# Shaping a nanobody against a PPC domain protein

The target is a PPC domain-containing protein from the Parcubacteria group.

Target sequence: MQVIASHGNQFVFNLARGEELFETLLSWCKENNIAGATLTGLGAADELELAYYHLPTQTYERHQINEEVEILSLNGNLGTLKGEKMLHIHGVFGKRDLSTFGGHLFRLRVSGACEIHLTVLPAPLNRSFDEKTGLNLLCRM

The binder is a nanobody, numbered sequentially along its chain and not by an antibody scheme.

Starting sequence: DVQLQASGGGSVQAGGSLRLSCVASQNASRFVALGWYRQVPGSQRERVALIYGDNIVYAGSVEGRFTISRDNAKNSIYLQMNNLKPEDSAVYYCRAQFIDEYWGQGTQVTVSS

Here is the predicted structure of the unmutated complex.
Amino acid sequence: MQVIASHGNQFVFNLARGEELFETLLSWCKENNIAGATLTGLGAADELELAYYHLPTQTYERHQINEEVEILSLNGNLGTLKGEKMLHIHGVFGKRDLSTFGGHLFRLRVSGACEIHLTVLPAPLNRSFDEKTGLNLLCRM
Amino acid sequence: DVQLQASGGGSVQAGGSLRLSCVASQNASRFVALGWYRQVPGSQRERVALIYGDNIVYAGSVEGRFTISRDNAKNSIYLQMNNLKPEDSAVYYCRAQFIDEYWGQGTQVTVSS
């Protein structure tokens, strides 16, 4: 991953072919002591794991996608759960026929490139388990 | 990678008891939630019991009959099922949650009238 630009709390990254989005971003955030951030992104991927969260059963319906796709939109944040950094990212993707699909993102391998804009927050984003949803929700300190 | 191994299922007559066990391959104290779920064929999976922090929650249908517990030294969670009813027959799955979720393979419980 290459840092293309930085100014104040703003960073622009370029992820290269073969890099995994979560592992790569988390490694940088740990090395740079980032406690909270928001991010957006776009690019291309050739392997990803998406999910739909079925709230009544509190389960993820997971889908493996092993084809070249456009990354039309990534939206997410970096927070902390029990002292561990956690990325929460949703995405919208385009197929060759320009049909779109999306969901909760668990994993993404970059094919062409992936451009990330990250905004560092002045305070951590904390998460805690919520039994009513079964999700790790953003919470106040 | 986390692996969960569920065991202790079996066949029992109504009014009987079973104890389910689930062993995690990693330190169980790092999870934010530990629970038991059950599923009958053709139905959706439902939460039976959950431990999160110092709190325990039960489904209304099992409250007073089932007891969830944990043993962090053994990386294990348990479900003590007393006064079993035919309606309790299902495959029981343990679940551990941290950043991601992890499921056991399931253990069959069959309660005959």
């Amino acid at each position: 991953m290459q840092v293309i630009a930085s100014h104040g709390n703003q960073f622009v990254f370029n992820l290269a072919r073969g890099e995994e989005l979560f592992e790569t971003l988390l490694s940088w955030c740990k090395e740079n002591n980032i406690a909270g951030a928001t991010l957006t992104g776009l690019g291309a991927a050739d392997e990803l794991e998406l999910a739909y969260y079925h709230l009544p059963t509190q389960t993820y319906e997971r889908h493996q996608i092993n084809e070249e796709v456009e990354i039309l939109s990534l939206n997410g944040n970096l927070g902390t759960l029990k002292g561990e950094k956690m990325l929460h990212i949703h995405g919208v993707f385009g197929k060759r026929d320009l049909s779109t699909f999306g969901g909760h993102l668990f994993r993404l391998r970059v094919s062409g490139a992936c451009e990330i804009h990250l905004t560092v927050l002045p305070a951590p984003l904390n998460r805690s388990f919520d039994e009513k949803t079964g999700l790790n929700l953003l919470c106040r300190m | 990678d986390v692996q969960l191994q569920a065991s202790g299922g079996g066949s029992v007559q109504a009014g009987g008891s079973l104890r389910l066990s689930c062993v995690a391959s990693q330190n169980a104290s790092r999870f934010v939630a530990l629970g038991w779920y059950r599923q009958v064929p053709g139905s959706q999976r439902e939460r039976v019991a959950l431990i999160y922090g110092d709190n325990i929650v039960y489904a209304g249908s099992v409250e007073g009959r089932f007891t969830i517990s944990r043993d962090n030294a053994k990386n294990s969670i348990y479900l003590q099922m007393n006064n079993l009813k035919p309606e309790d027959s299902a495959v029981y799955y343990c679940r551990a949650q941290f950043i991601d979720e992890y499921w056991g393979q399931g253990t069959q419980v069959t309660v005959s009238s």

The site lies mostly on strands and includes the target's Gln58 to Arg62, Leu81, Lys82, Glu84 to Met86, Phe106, Phe129 and Glu131. All structures and binding effects here are computed estimates, untested by experiment. Each candidate is built on, and compared with, the best design so far, called the reference.

## 1. A28I/L50R

Q: The binder's Ala28, in CDR1, has no stable contact, while Leu50, in CDR2, rests against the target's Phe129 and Glu131. Does A28I/L50R make the binder stick better?

A: Yes, predicted binding improves, and this becomes the reference. Arg50 still lies against Phe129, hydrogen-bonds to the target's Gln58 and Glu131 backbone, and forms a salt bridge with Glu131. Ile28 stays out of contact, so arginine is the likelier contributor, though the mutations arrive together.

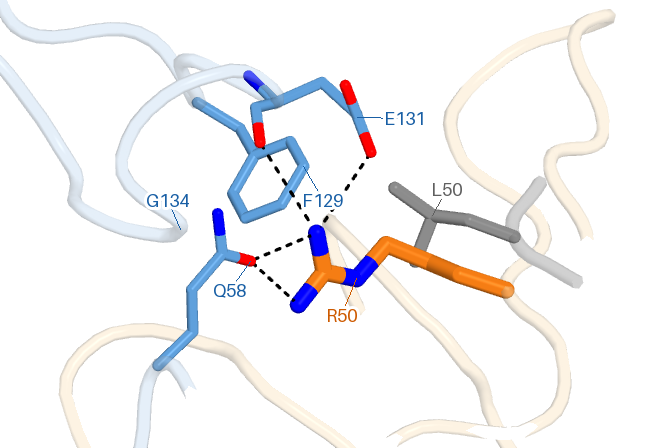
L50R with target Gln58, Phe129, Glu131 and Gly134; in close-ups the old side chain is gray, the new one orange and the target blue. The close-ups each come from a single predicted structure, whose polar contacts are dashed; the discussion ignores those that don't recur across predictions.

## 2. G53D

Q: The binder's Gly53, in CDR2, makes no lasting contact. Is G53D enhancing, neutral or detrimental?

A: Enhancing, by prediction, so it joins the reference. Asp53 makes no lasting contact either, leaving the gain unexplained.

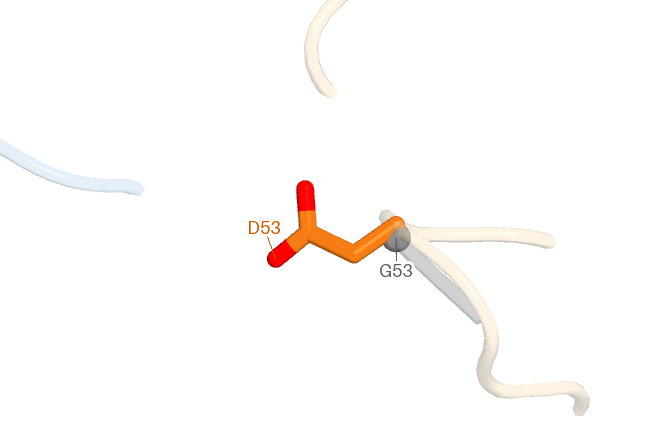
G53D, with no target residue near enough to draw.

## 3. D100P

Q: In CDR3, the binder's Asp100 forms a salt bridge with the target's Arg62 and leans on Phe106. Does D100P compromise recognition?

A: Yes, modelled recognition suffers, and the reference stands. Proline keeps the Phe106 contact but has no charge to pair with Arg62, which probably explains the decline. The binder's Glu101 also slips off the target's Tyr60.

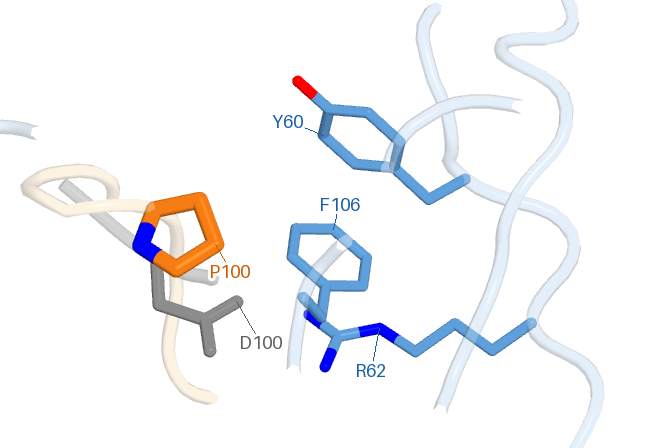
D100P with target Tyr60, Arg62 and Phe106.

## 4. F31L/Q97E

Q: The binder's Phe31, in CDR1, grazes the target's Lys82, and Gln97, in CDR3, hydrogen-bonds to the target's Gly134 backbone. Would you keep F31L/Q97E or drop it?

A: Drop it; predicted binding falls sharply. Leu31 gains a backbone hydrogen bond to Lys82, while Glu97 rests on Phe129 and loses Gly134. Glutamate cannot donate a hydrogen bond as glutamine does, a plausible cause, though neither mutation is tested alone.

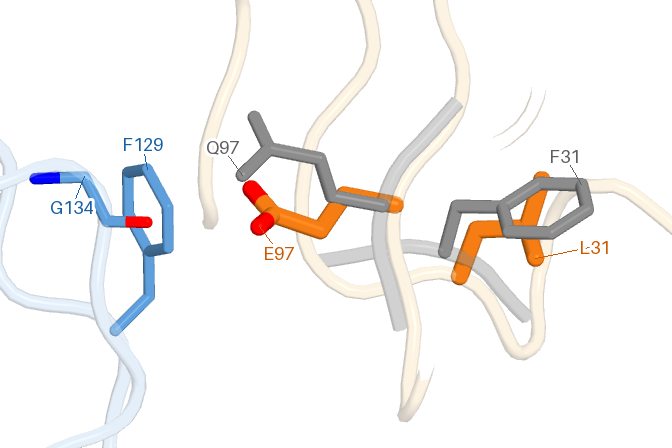
Q97E and F31L with target Phe129 and Gly134.

## 5. F98D

Q: The binder's Phe98, in CDR3, nestles against the target's Leu81, Lys82 and Glu84, and its backbone hydrogen-bonds to Asn136. How does F98D compare with the reference?

A: It falls short in predicted affinity and is set aside. Only the backbone bond survives. A short, charged side chain seems unable to cover the nonpolar surface of leucine and the neighboring side-chain stems.

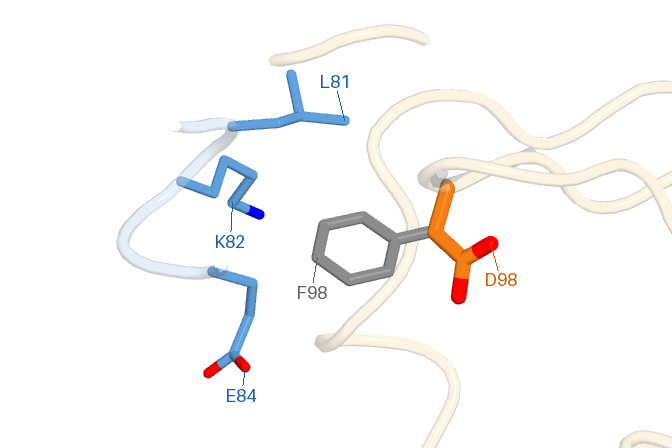
F98D with target Leu81, Lys82 and Glu84.

## 6. R50G

Q: The binder's Arg50 engages the target's Gln58, Phe129 and Glu131. Would R50G bind more weakly or more strongly?

A: Much more weakly, the prediction says, so arginine stays. Gly50 holds none of those contacts, and small gains elsewhere do not compensate. This lone mutation suggests that the long, positive side chain is an anchor.

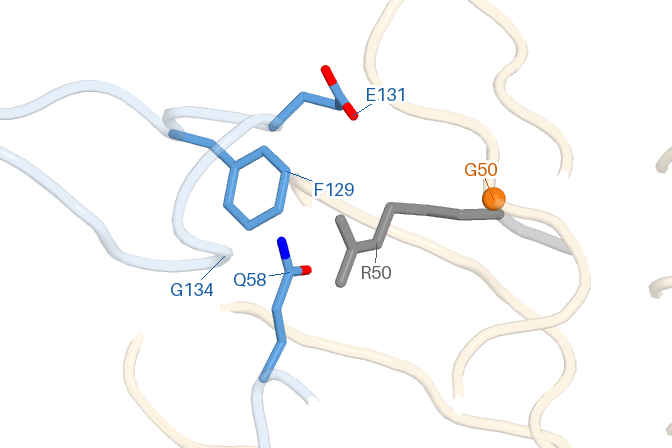
R50G with target Gln58, Phe129, Glu131 and Gly134.

## 7. E101G

Q: The binder's Glu101, in CDR3, lies against the target's Tyr60 and Arg62, forming a salt bridge with the latter. Does E101G tighten the grip?

A: No, predicted binding worsens, and Glu101 is retained. Glycine loses both partners, and the binder's framework residues Tyr37 and Trp103 leave the target's Thr59. Asp100 settles against Tyr60 and Arg62, but apparently cannot do the work of both acids.

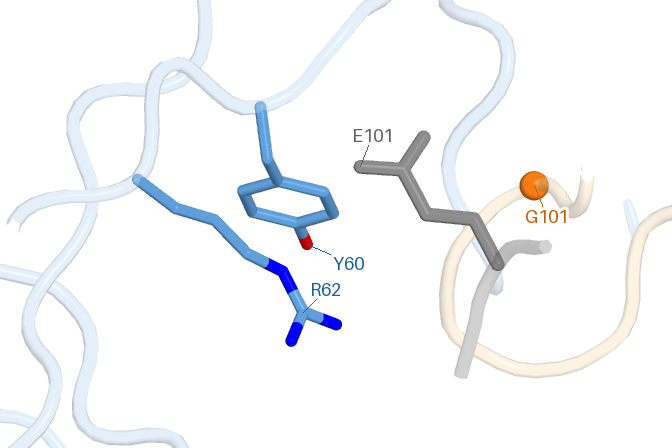
E101G with target Tyr60 and Arg62.

## 8. D100W

Q: The binder's Asp100 pairs with the target's Arg62 beside Phe106. How would you classify D100W: enhancing, neutral or detrimental?

A: Detrimental in the model, so the reference is unchanged. Tryptophan spreads across the target's Tyr60, Met86, His104 and Phe106, but the salt bridge goes, as do hydrogen bonds from the binder's Ser29 and Arg95. Broader contact seems a poor trade for the charge pair.

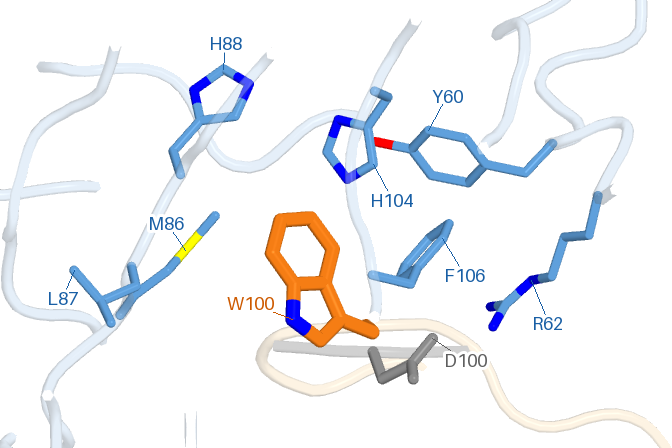
D100W with target Tyr60, Arg62, Met86, Leu87, His88, His104 and Phe106.

## 9. F98Y/D100E

Q: The binder's Phe98 covers the target's Leu81, Lys82 and Glu84, while Asp100 meets Arg62 and Phe106. Does F98Y/D100E impair recognition?

A: Yes, severely by prediction, and it is discarded. Tyr98 hydrogen-bonds to Glu84 and the Leu81 backbone but leaves Lys82. Glu100 pairs with the target's Arg107 instead of Arg62. Either shift may be responsible; even conservative mutations can change partners.

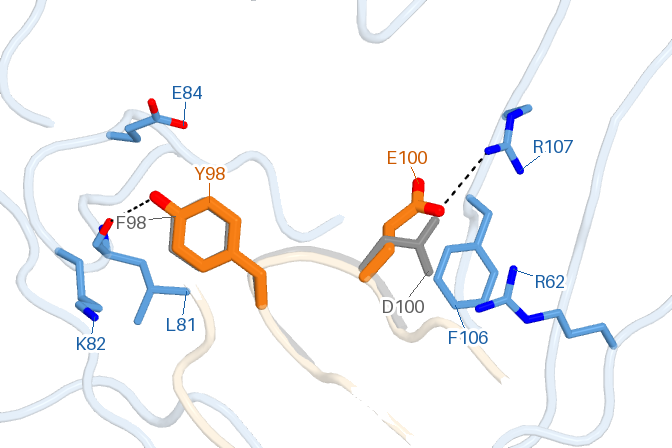
F98Y and D100E with target Arg62, Leu81, Lys82, Glu84, Phe106 and Arg107.

## 10. F98M/I99V

Q: Next to the binder's Phe98 on its Leu81 patch, Ile99 touches the target's Met86. Is F98M/I99V one to keep or drop?

A: Either way; predicted binding hardly shifts, and the reference stays. Met98 and Val99 preserve their predecessors' contacts, and the binder's Arg30 gains a salt bridge with the target's Glu84. Position 98 may need nonpolar bulk more than a ring.

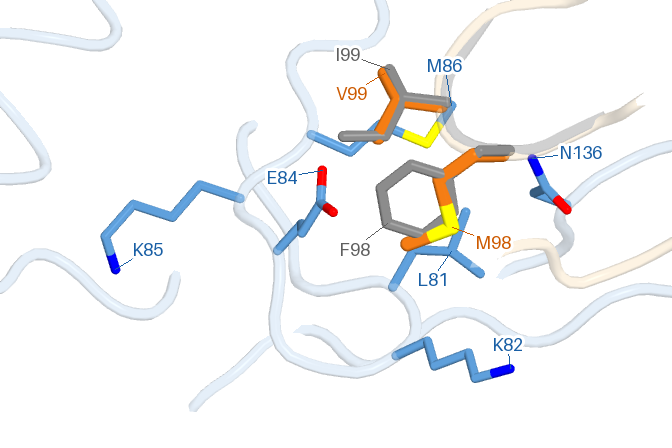
F98M and I99V with target Leu81, Lys82, Glu84, Lys85, Met86 and Asn136.

## 11. N55K/I99T

Q: The binder's Asn55, in CDR2, has no stable contact, and Ile99 rests on the target's Met86. How does N55K/I99T measure up against the reference?

A: It comes out ahead in predicted affinity and becomes the reference. Thr99 touches the target's Glu84 as well as Met86, while Lys55 stays out of contact. A small polar residue may suit this partly charged surface, but the credit cannot be divided.

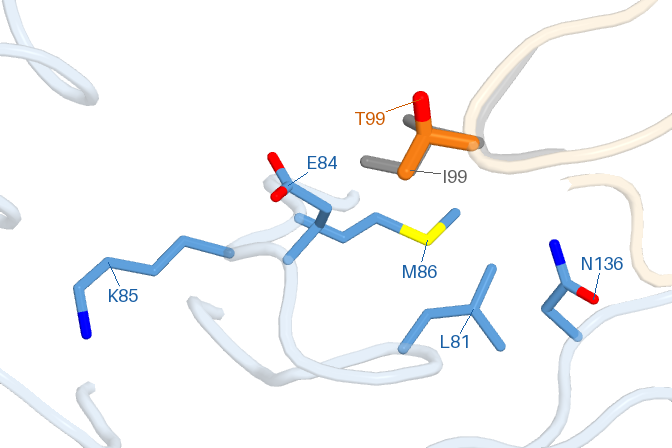
I99T with target Leu81, Glu84, Lys85, Met86 and Asn136.

## 12. V32P/F98W

Q: The binder's Val32, in CDR1, touches the target's Leu81, Lys82 and Phe129, sharing Leu81 and Lys82 with Phe98. Would V32P/F98W bind more weakly or more strongly?

A: More weakly, by prediction, so neither mutation is kept. Pro32 loses Phe129, Trp98 loses Leu81 and Lys82, and the binder's Arg50 loses its bond to the Glu131 backbone. Proline's rigidity or tryptophan's size could each spoil the fit.

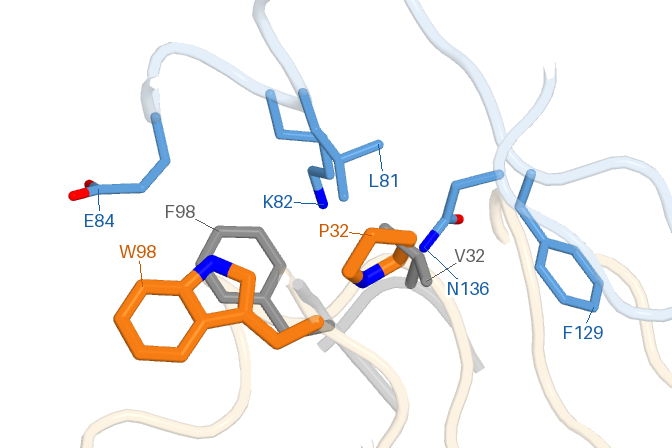
V32P and F98W with target Leu81, Lys82, Glu84, Phe129 and Asn136.

## 13. R50N/F98N

Q: The binder's Arg50 holds the target's Gln58, Phe129 and Glu131, and Phe98 covers Leu81, Lys82 and Glu84. Does R50N/F98N help the binder stick?

A: No, predicted binding is far worse, and the reference holds. Asn50 merely brushes Phe129, and Asn98 keeps only the backbone bond to Asn136. Both losses probably count, echoing R50G and F98D.

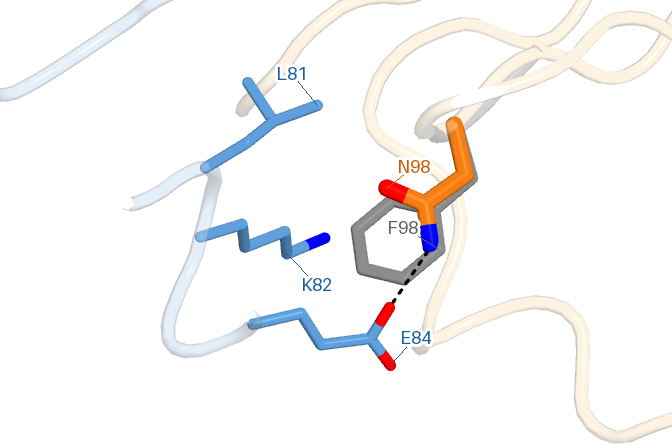
F98N with target Leu81, Lys82 and Glu84.

## 14. S29G/Y52T

Q: The binder's Ser29, in CDR1, hydrogen-bonds through its backbone to the target's Lys82, and Tyr52, in CDR2, lies against Phe129 and Glu131. Is S29G/Y52T enhancing, neutral or detrimental?

A: Neutral in the model, so the reference remains. Gly29 keeps the backbone bond, and Thr52 touches Phe129 and hydrogen-bonds to Glu131. The binder's Asp53 gains a salt bridge with Lys82 while its Arg47 loses one with Glu131, so gains and losses may cancel.

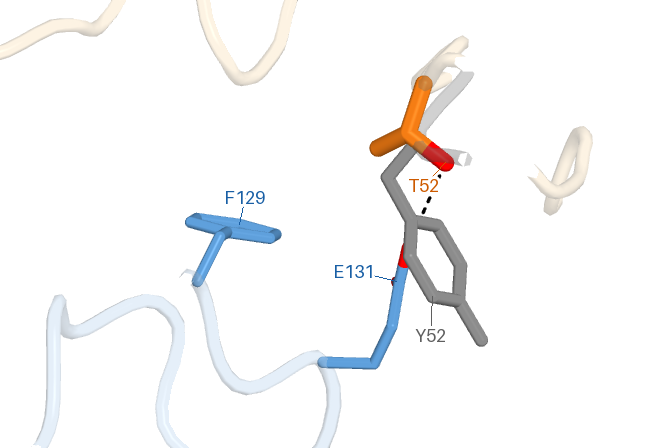
Y52T with target Phe129 and Glu131.

## 15. R95D

Q: The binder's Arg95, in CDR3, hydrogen-bonds to the target's Gln58 backbone. Does R95D compromise recognition?

A: Yes, predicted recognition drops steeply, and arginine is retained. Asp95 makes no stable contact, and the binder's Arg50 loses its bond to the Glu131 backbone. The binder's Tyr37 picks up the Gln58 backbone, but that seems not to replace arginine's reach and charge.

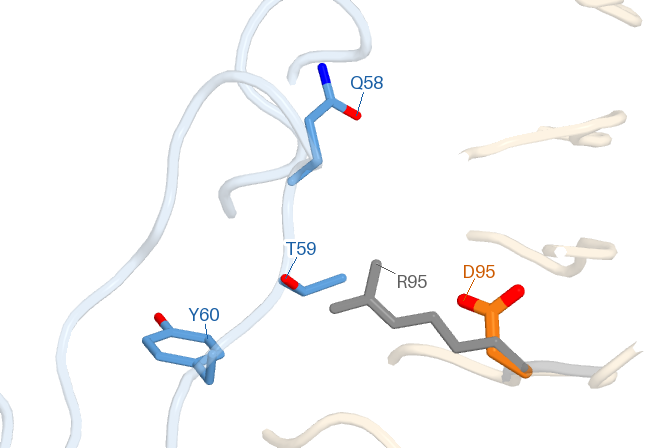
R95D with target Gln58, Thr59 and Tyr60.

## What this target wants

The best design is candidate 11, carrying A28I/L50R/G53D/N55K/I99T. It is predicted to bind far better than the start, with a confidently modelled interface.

Final sequence: DVQLQASGGGSVQAGGSLRLSCVASQNISRFVALGWYRQVPGSQRERVARIYDDKIVYAGSVEGRFTISRDNAKNSIYLQMNNLKPEDSAVYYCRAQFTDEYWGQGTQVTVSS

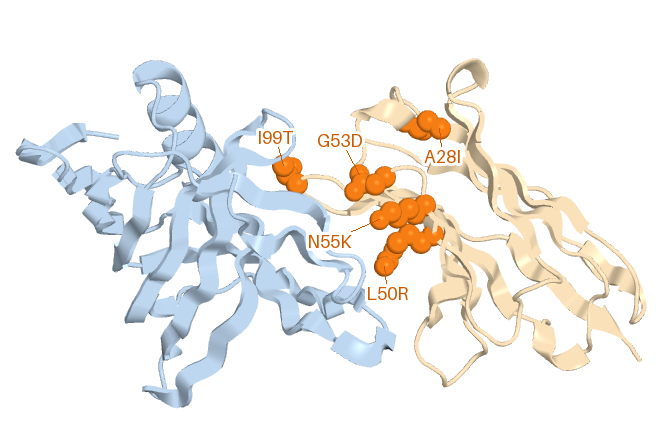
The final complex, target pale blue and binder pale orange, with side chains that differ from the start as orange spheres.

The predictions favor long, positive side chains at binder positions 50 and 95: Arg50 for the target's Gln58, Phe129 and Glu131, and Arg95 for the Gln58 backbone. They favor Asp100 and Glu101 facing the target's Arg62, and phenylalanine, or perhaps methionine, at 98 over Leu81, Lys82 and Glu84. Gln97 and Val32 look worth keeping, though each is changed only in a pair.

Asp53 helps for no visible reason, and Lys55 with Thr99 is favored as a combination. Positions 29 and 52 appear tolerant. The predictions argue against shortening Arg50, reversing the charge at 95, putting small polar residues at 98, or giving up the Arg62 salt bridges, even for a broader contact surface.